Target, a DUF1128 family protein from Shimazuella: MTTNENKNPDLETLVLEIKNHLNVVNAALIQPEDFSAASYDDIVELHEYVKKKQGKLTLMEIEGVLDELRSLRQSK
Starting binder, a 71-residue minibinder: SKSVIIRIFTRPKFRKLFRDIKELLSQNEGDEVELFEKLVEIAKKEFGVSEEQAKDIVEDILEVILEIAKN

Predicted structure:
Amino acid sequence: MTTNENKNPDLETLVLEIKNHLNVVNAALIQPEDFSAASYDDIVELHEYVKKKQGKLTLMEIEGVLDELRSLRQSK
Amino acid sequence: SKSVIIRIFTRPKFRKLFRDIKELLSQNEGDEVELFEKLVEIAKKEFGVSEEQAKDIVEDILEVILEIAKN
């Protein structure tokens, strides 16, 4: 039986991959366990945005993503 | 709910640039190339970034403005 676990990456994986694309010290303060399932769709969208940029984010864009992550953490 | 990209580019750090771009678009400029170049210069000045980085920011904000306009 073919498994379906690869269709919907878990929240931890998405957050860690976002942090890898950001690759800044300030991202070290963001942990996967800080986010609830309610933020999953928004985290998916952030992951797609950061991945689309292929690590070419400007400092302003990195700070914008971090600000959004902090906001999602607080709204759980 | 709004897209996270819309939320990012409407945050205070981008607010002035977003407003300046909306204002220039509303002035009904006829030359799209000239308009884009003006926006890039504004972004370079506002954020102190390279021309390439400024173009990237302007393109993202224009996409946000167009997405909002669809609704």
């Amino acid at each position: 039986m073919t498994t379906n676990e690869n269709k919907n990456p878990d929240l931890e994986t998405l957050v860690l991959e976002i942090k890898n694309h950001l690759n800044v010290v300030n991202a070290a303060l963001i942990q996967p366990e800080d986010f609830s399932a309610a933020s999953y769709d928004d985290i998916v969208e952030l992951h797609e945005y950061v991945k689309k940029k292929q690590g070419k984010l400007t400092l302003m864009e990195i700070e914008g993503v971090l600000d959004e992550l902090r906001s999602l953490r607080q709204s759980k | 709910s709004k897209s996270v990209i819309i939320r990012i580019f409407t945050r205070p750090k981008f607010r002035k640039l977003f407003r300046d771009i909306k204002e220039l678009l509303s002035q009904n400029e006829g030359d799209e190339v000239e308009l884009f170049e003006k926006l890039v210069e504004i972004a370079k000045k506002e954020f102190g970034v390279s021309e390439e980085q400024a173009k990237d920011i302007v393109e993202d904000i224009l996409e946000v403005i167009l997405e909002i306009a669809k609704n």

The site lies mostly on target helices. It mixes acids (Asp42, Glu45, Glu61, Asp67, Glu68), two lysines (Lys52, Lys53) and less polar surface (Leu46, Tyr49, Met60, Gly64, Val65, Leu72), with Thr58 in a loop. The starting binder, the first template, has no confidently modelled pose. Nothing here has been tested at the bench: structures and effects alike are computed predictions.

## Mutant 1: R11L

Problem: Binder residue Arg11 sits in a loop. What happens when R11L replaces its positive charge with a greasy side chain?

Solution: The mutation is predicted to be tolerated, with little change either way, and the template stays as it was. Neither version has a confident pose, so there are no reliable contacts to explain the result.

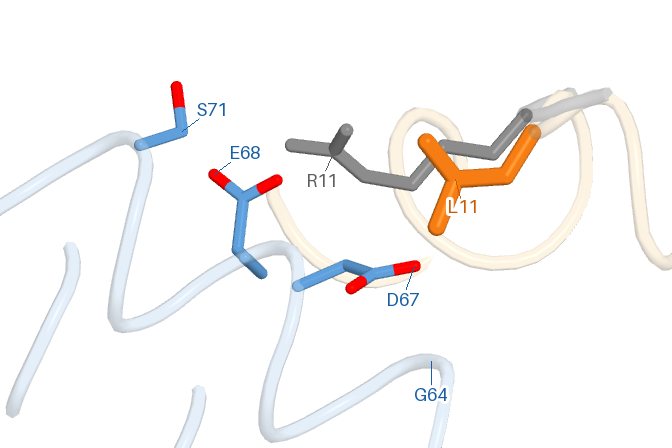
R11L on the binder, with the old side chain in gray, the new one in orange and target residues, including Asp67 and Glu68, in blue. Only one of the repeated predictions is pictured each time, with dashes for its possible hydrogen bonds; the discussion ignores those that don't recur across predictions.

## Mutant 2: V4A and F47L

Problem: Two binder residues shrink together: V4A in helix 1 and F47L in helix 3. Does the smaller pair suit the target?

Solution: Together they are predicted to be advantageous, and the double mutant becomes the template. A confident pose now appears. Ala4 makes a backbone hydrogen bond to target Glu45 and packs against Leu46 and Glu68, while Leu47 rests on Met60. Smaller side chains may fit this surface more easily, but the two contributions cannot be separated.

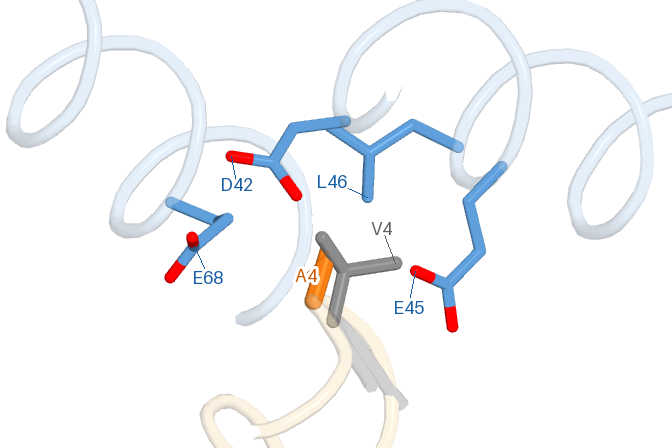
V4A on the binder, near target residues Asp42, Glu45, Leu46 and Glu68.

## Mutant 3: D56S

Problem: Asp56 lies in binder helix 4. What does D56S do by exchanging an acid for a small, neutral, polar residue?

Solution: It is predicted to be helpful, and the mutant becomes the template. Asp56 had a salt bridge with target Lys53 and packing on Thr58, but also sat near the like charge of Glu61. Ser56 keeps a hydrogen bond to Lys53. Relief from repulsion by Glu61 is a plausible reason. Elsewhere, binder Phe9, Phe14 and Val49 gain packing on Tyr49, Glu61 and Thr58 respectively, while binder Glu63 loses its salt bridge with Lys52.

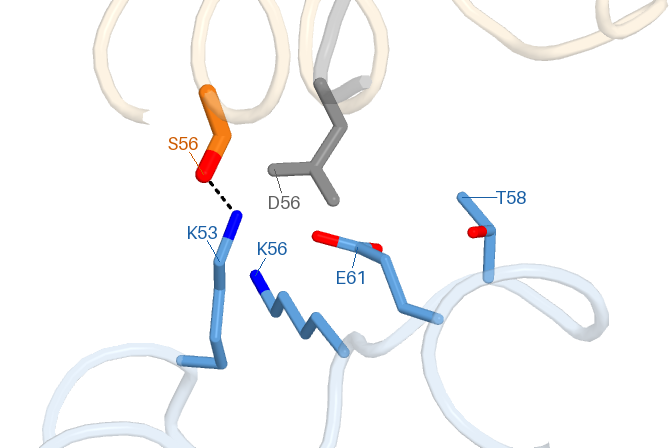
D56S on the binder, near target residues Lys53, Thr58 and Glu61.

## Mutant 4: R7Y and Q53L

Problem: R7Y puts an aromatic ring in helix 1, and Q53L puts a greasy side chain in helix 4. Can the binder accept both?

Solution: The pair is predicted to be severely damaging, so the template is kept. In the template, Arg7 forms salt bridges with target Asp42 and Glu68, and Gln53 packs on Thr58. The double mutant has no confident pose. Tyrosine cannot replace arginine's positive charge beside those acids, which probably matters, though Q53L may share the blame.

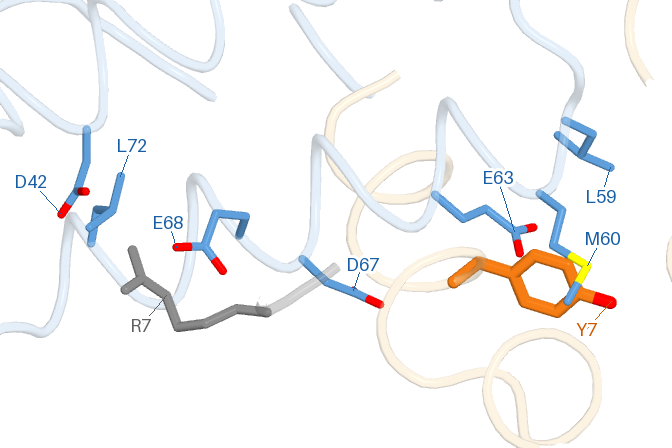
R7Y laid onto the template's pose, near target residues Asp42, Asp67 and Glu68.

## Mutant 5: I8V and D60W

Problem: I8V trims a side chain in helix 1, while D60W swaps an acid in helix 4 for a large aromatic. How does the combination fare?

Solution: It is predicted to be severely harmful, and the template does not change. Ile8 had packed on target Gly64, Val65 and Glu68. Asp60 had bonded to Tyr49 and paired with Lys52 and Lys53, despite lying near Glu61. No confident pose remains. Tryptophan's lack of negative charge beside two lysines is a likely factor, but this double mutant alone cannot apportion the loss.

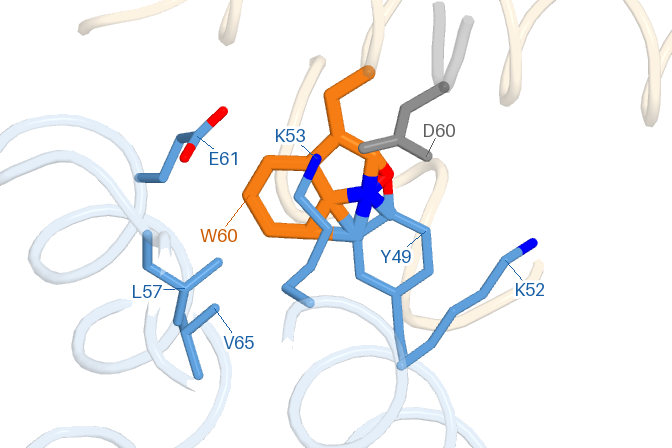
D60W on the binder, near target residues Tyr49, Lys52, Lys53 and Glu61.

## Mutant 6: A4Y and R11Y

Problem: Tyrosine enters twice, through A4Y in helix 1 and R11Y in the loop. Is there room for it, and use for it?

Solution: The prediction is severely damaging, and the template stands. Ala4 had made its backbone hydrogen bond to target Glu45 and packed on Leu46 and Glu68; Arg11 had packed on Asp67 and paired with Glu68. The double mutant has no confident pose. Tyrosine is much bulkier than alanine and lacks arginine's charge, so either change could contribute.

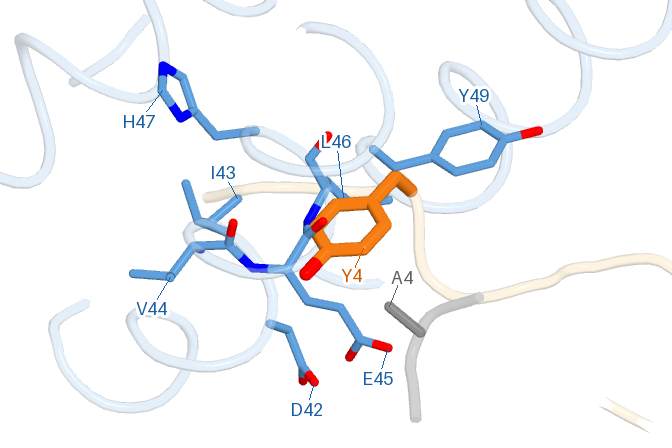
A4Y laid onto the template's pose, near target residues Asp42, Glu45, Leu46 and Tyr49.

## Mutant 7: I5L

Problem: Ile5 and its replacement in I5L are both aliphatic and equal in size. Does the branching matter in helix 1?

Solution: The mutation is predicted to be harmful, and the template is retained. Ile5 packs on target Glu45 and Tyr49; Leu5 keeps Tyr49 and gains a backbone hydrogen bond to Glu45. Nearby, Ser3 changes its side-chain hydrogen bond to Glu45 for a backbone one, and Ala4 gains packing on Glu45. These contacts do not explain the decline.

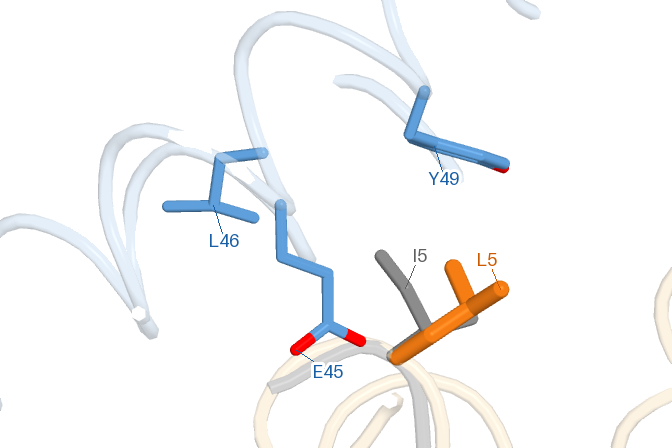
I5L on the binder, near target residues Glu45, Leu46 and Tyr49.

## Mutant 8: I8V

Problem: I8V now stands alone in helix 1. What does removing one carbon do?

Solution: This is predicted to be damaging, though less so than I8V with D60W on the same template, which implies that D60W added harm. The template is unchanged. Val8 still packs on target Gly64 and Glu68 but loses Val65, probably because it is smaller. Binder Lys13 gains packing on Glu63, without rescuing the mutant.

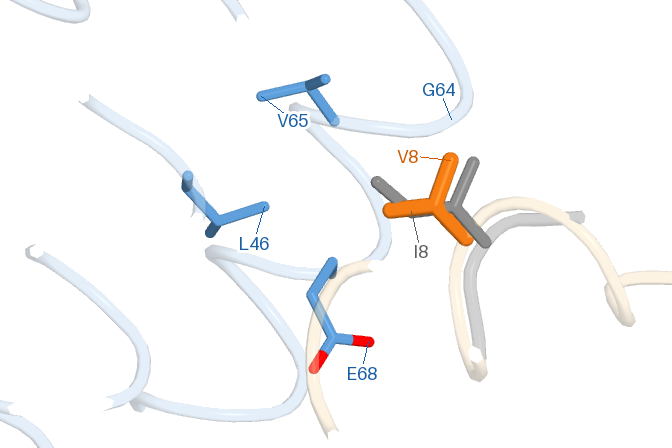
I8V on the binder, near target residues Gly64, Val65 and Glu68.

## Mutant 9: K13P

Problem: Lys13 is a charged loop residue. What if K13P makes it a compact, uncharged one?

Solution: The change is predicted to be advantageous, and the mutant becomes the template. Lys13 had packed on target Met60 and paired with Asp67; Pro13 keeps only the Met60 packing. Binder Arg11 also loses packing on Asp67, Val49 loses Thr58, and Glu52 loses a salt bridge with Lys56. With more contacts lost than gained, the listed interactions leave the improvement unexplained.

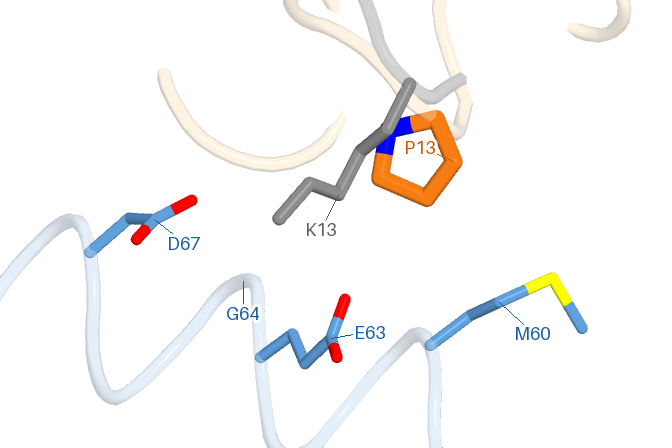
K13P on the binder, near target residues Met60, Gly64 and Asp67.

## Mutant 10: I57T

Problem: In helix 4, I57T trades a greasy side chain for a smaller one with a hydroxyl group. Will polarity serve here?

Solution: It is predicted to be harmless, with no real gain, so the template remains. Ile57 packed on target Glu61, whereas Thr57 hydrogen-bonds to it. That polar contact may offset the lost packing. Elsewhere, binder Ile5 gains a backbone hydrogen bond to Glu45 and Glu52 a salt bridge with Lys56.

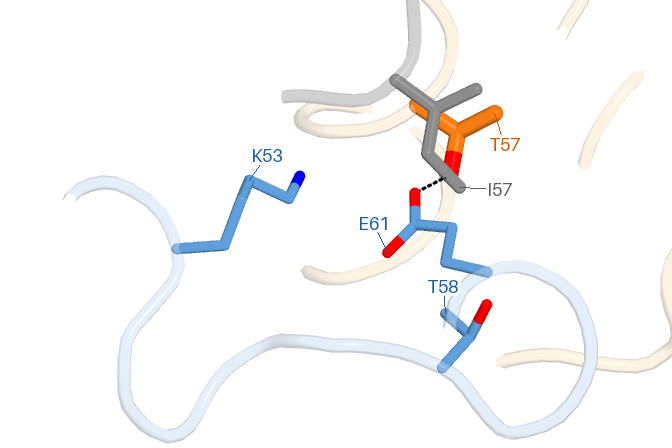
I57T on the binder, near target residues Lys53, Thr58 and Glu61.

## Mutant 11: P13A

Problem: Loop position 13 changes again, this time through P13A. Is any small, uncharged residue good enough?

Solution: No: the mutation is predicted to be harmful, and the template keeps Pro13. Proline packs on target Met60, but the smaller alanine scarcely reaches it, a likely reason for the loss. Gains by binder Ile5 at Glu45, Arg11 at Asp67 and Val49 at Thr58 do not make up for it.

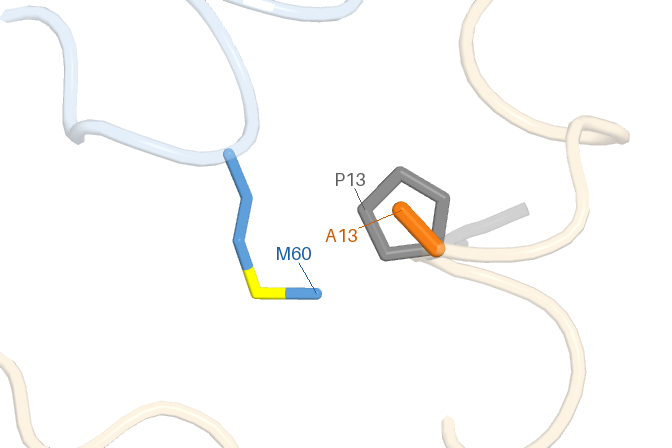
P13A on the binder, beside target residue Met60.

## Mutant 12: L25V

Problem: L25V trims a residue in binder helix 2. Does the interface notice?

Solution: The mutation is predicted to be tolerated, leaving the ranking about level and the template in place. Neither Leu25 nor Val25 has a steady target contact, which fits the small effect. Ser3 does lose its hydrogen bond to target Glu45, with no clear penalty.

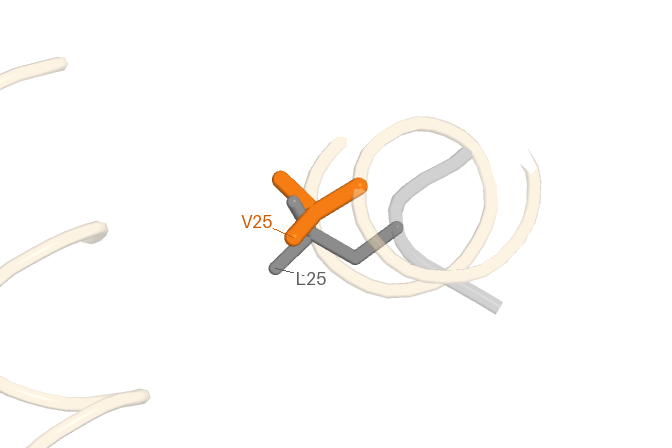
L25V on the binder, with no target residue close enough to be drawn.

## Mutant 13: I5Y and D60I

Problem: I5Y brings an aromatic ring to helix 1, and D60I removes a charge from helix 4. Can the interface absorb both?

Solution: The pair is predicted to be severely damaging; the template is not replaced. Ile5 had packed on target Glu45 and Tyr49, while Asp60 had bonded to Tyr49 and paired with Lys52 and Lys53. No confident pose survives. Isoleucine cannot pair with the lysines, a probable part of the problem, but the share due to I5Y is unknown.

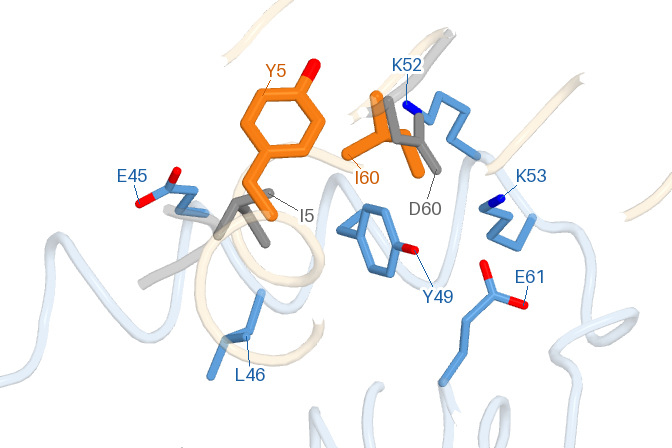
I5Y and D60I laid onto the template's pose, near target residues Glu45, Tyr49, Lys52 and Lys53.

## Mutant 14: S3D

Problem: S3D adds a negative charge near the start of helix 1. How does it sit with an acidic neighbor?

Solution: It is predicted to be harmless, neither better nor worse to any clear degree, and the template stays. Ser3's side-chain hydrogen bond to target Glu45 gives way to a backbone one from Asp3, and Ile5 gains another. Those backbone bonds may offset the unfavorable like charge.

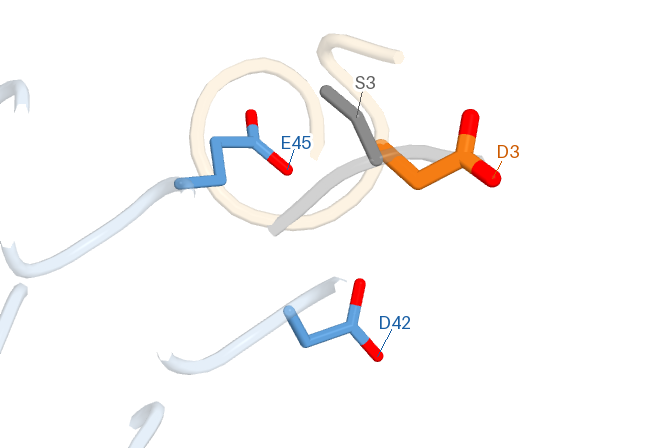
S3D on the binder, near target residues Asp42 and Glu45.

## Mutant 15: F14Y and I57E

Problem: F14Y adds a hydroxyl group in helix 2, and I57E adds an acid in helix 4. Does more polarity help?

Solution: Together they are predicted to be severely harmful, so the template holds. Phe14 had packed on target Met60 and Glu61, and Ile57 on Glu61. The double mutant has no confident pose. A new acid near Glu61 would probably be repelled, but F14Y cannot be cleared.

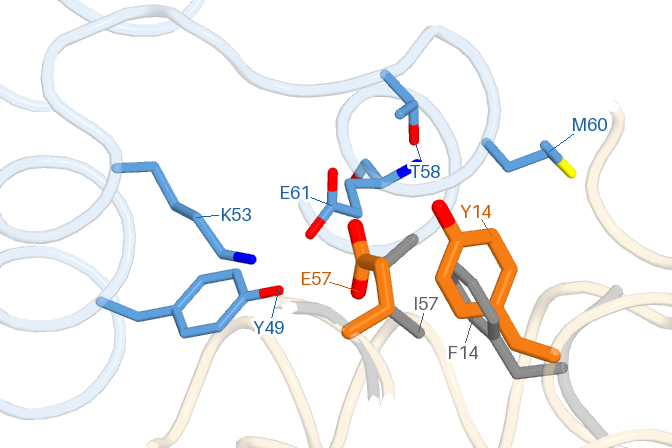
F14Y and I57E laid onto the template's pose, near target residues Thr58, Met60 and Glu61.

## Mutant 16: I5L and Q53E

Problem: I5L returns in helix 1, now on the Pro13 template and alongside Q53E in helix 4. Does the new setting matter?

Solution: The pair is predicted to be advantageous and becomes the template. Leu5 packs on target Glu45 and Tyr49, as Ile5 did, and adds a backbone hydrogen bond to Glu45; Glu53 keeps Gln53's packing on Thr58. Ser3 shifts to a backbone bond with Glu45, Ala4 packs there, and Ser56 bonds to Glu61. Phe9 loses Tyr49 and Phe14 loses Glu61. Whether Q53E or the changed template turns I5L around is unresolved.

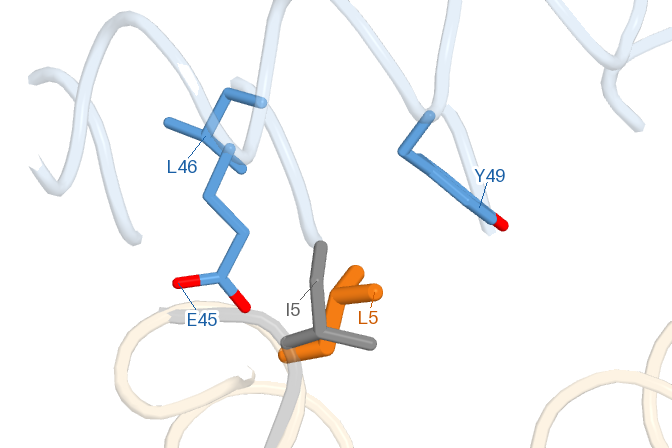
I5L on the binder, near target residues Glu45, Leu46 and Tyr49.

The overall best is this last template, carrying V4A, I5L, K13P, F47L, Q53E and D56S. It is predicted to be far better than the starting binder, with a confident interface.

Best design: SKSALIRIFTRPPFRKLFRDIKELLSQNEGDEVELFEKLVEIAKKELGVSEEEAKSIVEDILEVILEIAKN

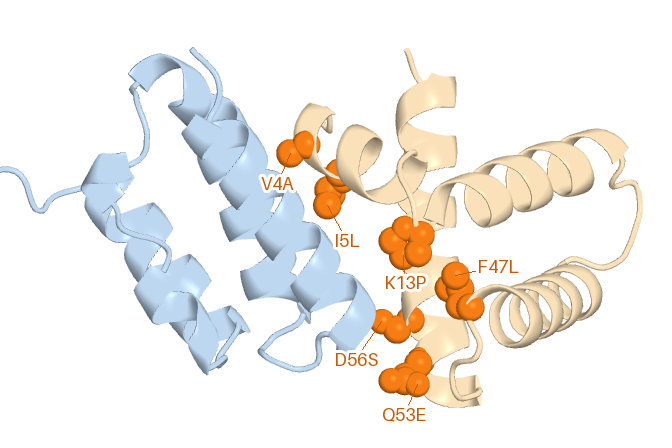
The whole complex, with the target in pale blue, the binder in pale orange and the side chains changed from the start as orange spheres.

## What this target wants

The predictions favor a first helix that lies close to the target. Ala4 is small and Leu5 aliphatic, both near Glu45; tyrosine at either position appears only in failed pairs, so its own cost is uncertain. Ile8 is preferred to valine for reaching Val65. Arg7 and Arg11 suit the acids around Glu68, and replacing either with tyrosine is a risk, again seen only in pairs.

Around Met60, the predictions favor uncharged packing from Pro13, Phe14, Leu47, Val49 and Ile57. Proline beats both lysine and alanine at position 13. Threonine is tolerated at 57, but glutamate there is suspect beside Glu61.

Helix 4 needs matched polarity. Ser56 hydrogen-bonds to Lys53 and Glu61 and is favored over aspartate. Asp60 serves Tyr49 and Lys53, and both pairs that remove its charge fail badly. Glu63 pairs with Lys52, though no mutant tests it.

The pattern to avoid is a bulky or uncharged residue where a charge is already paired, or a new acid beside Glu61. Contact lists alone are not a sufficient guide: K13P loses contacts yet is predicted to help, and I5L changes its verdict with its surroundings.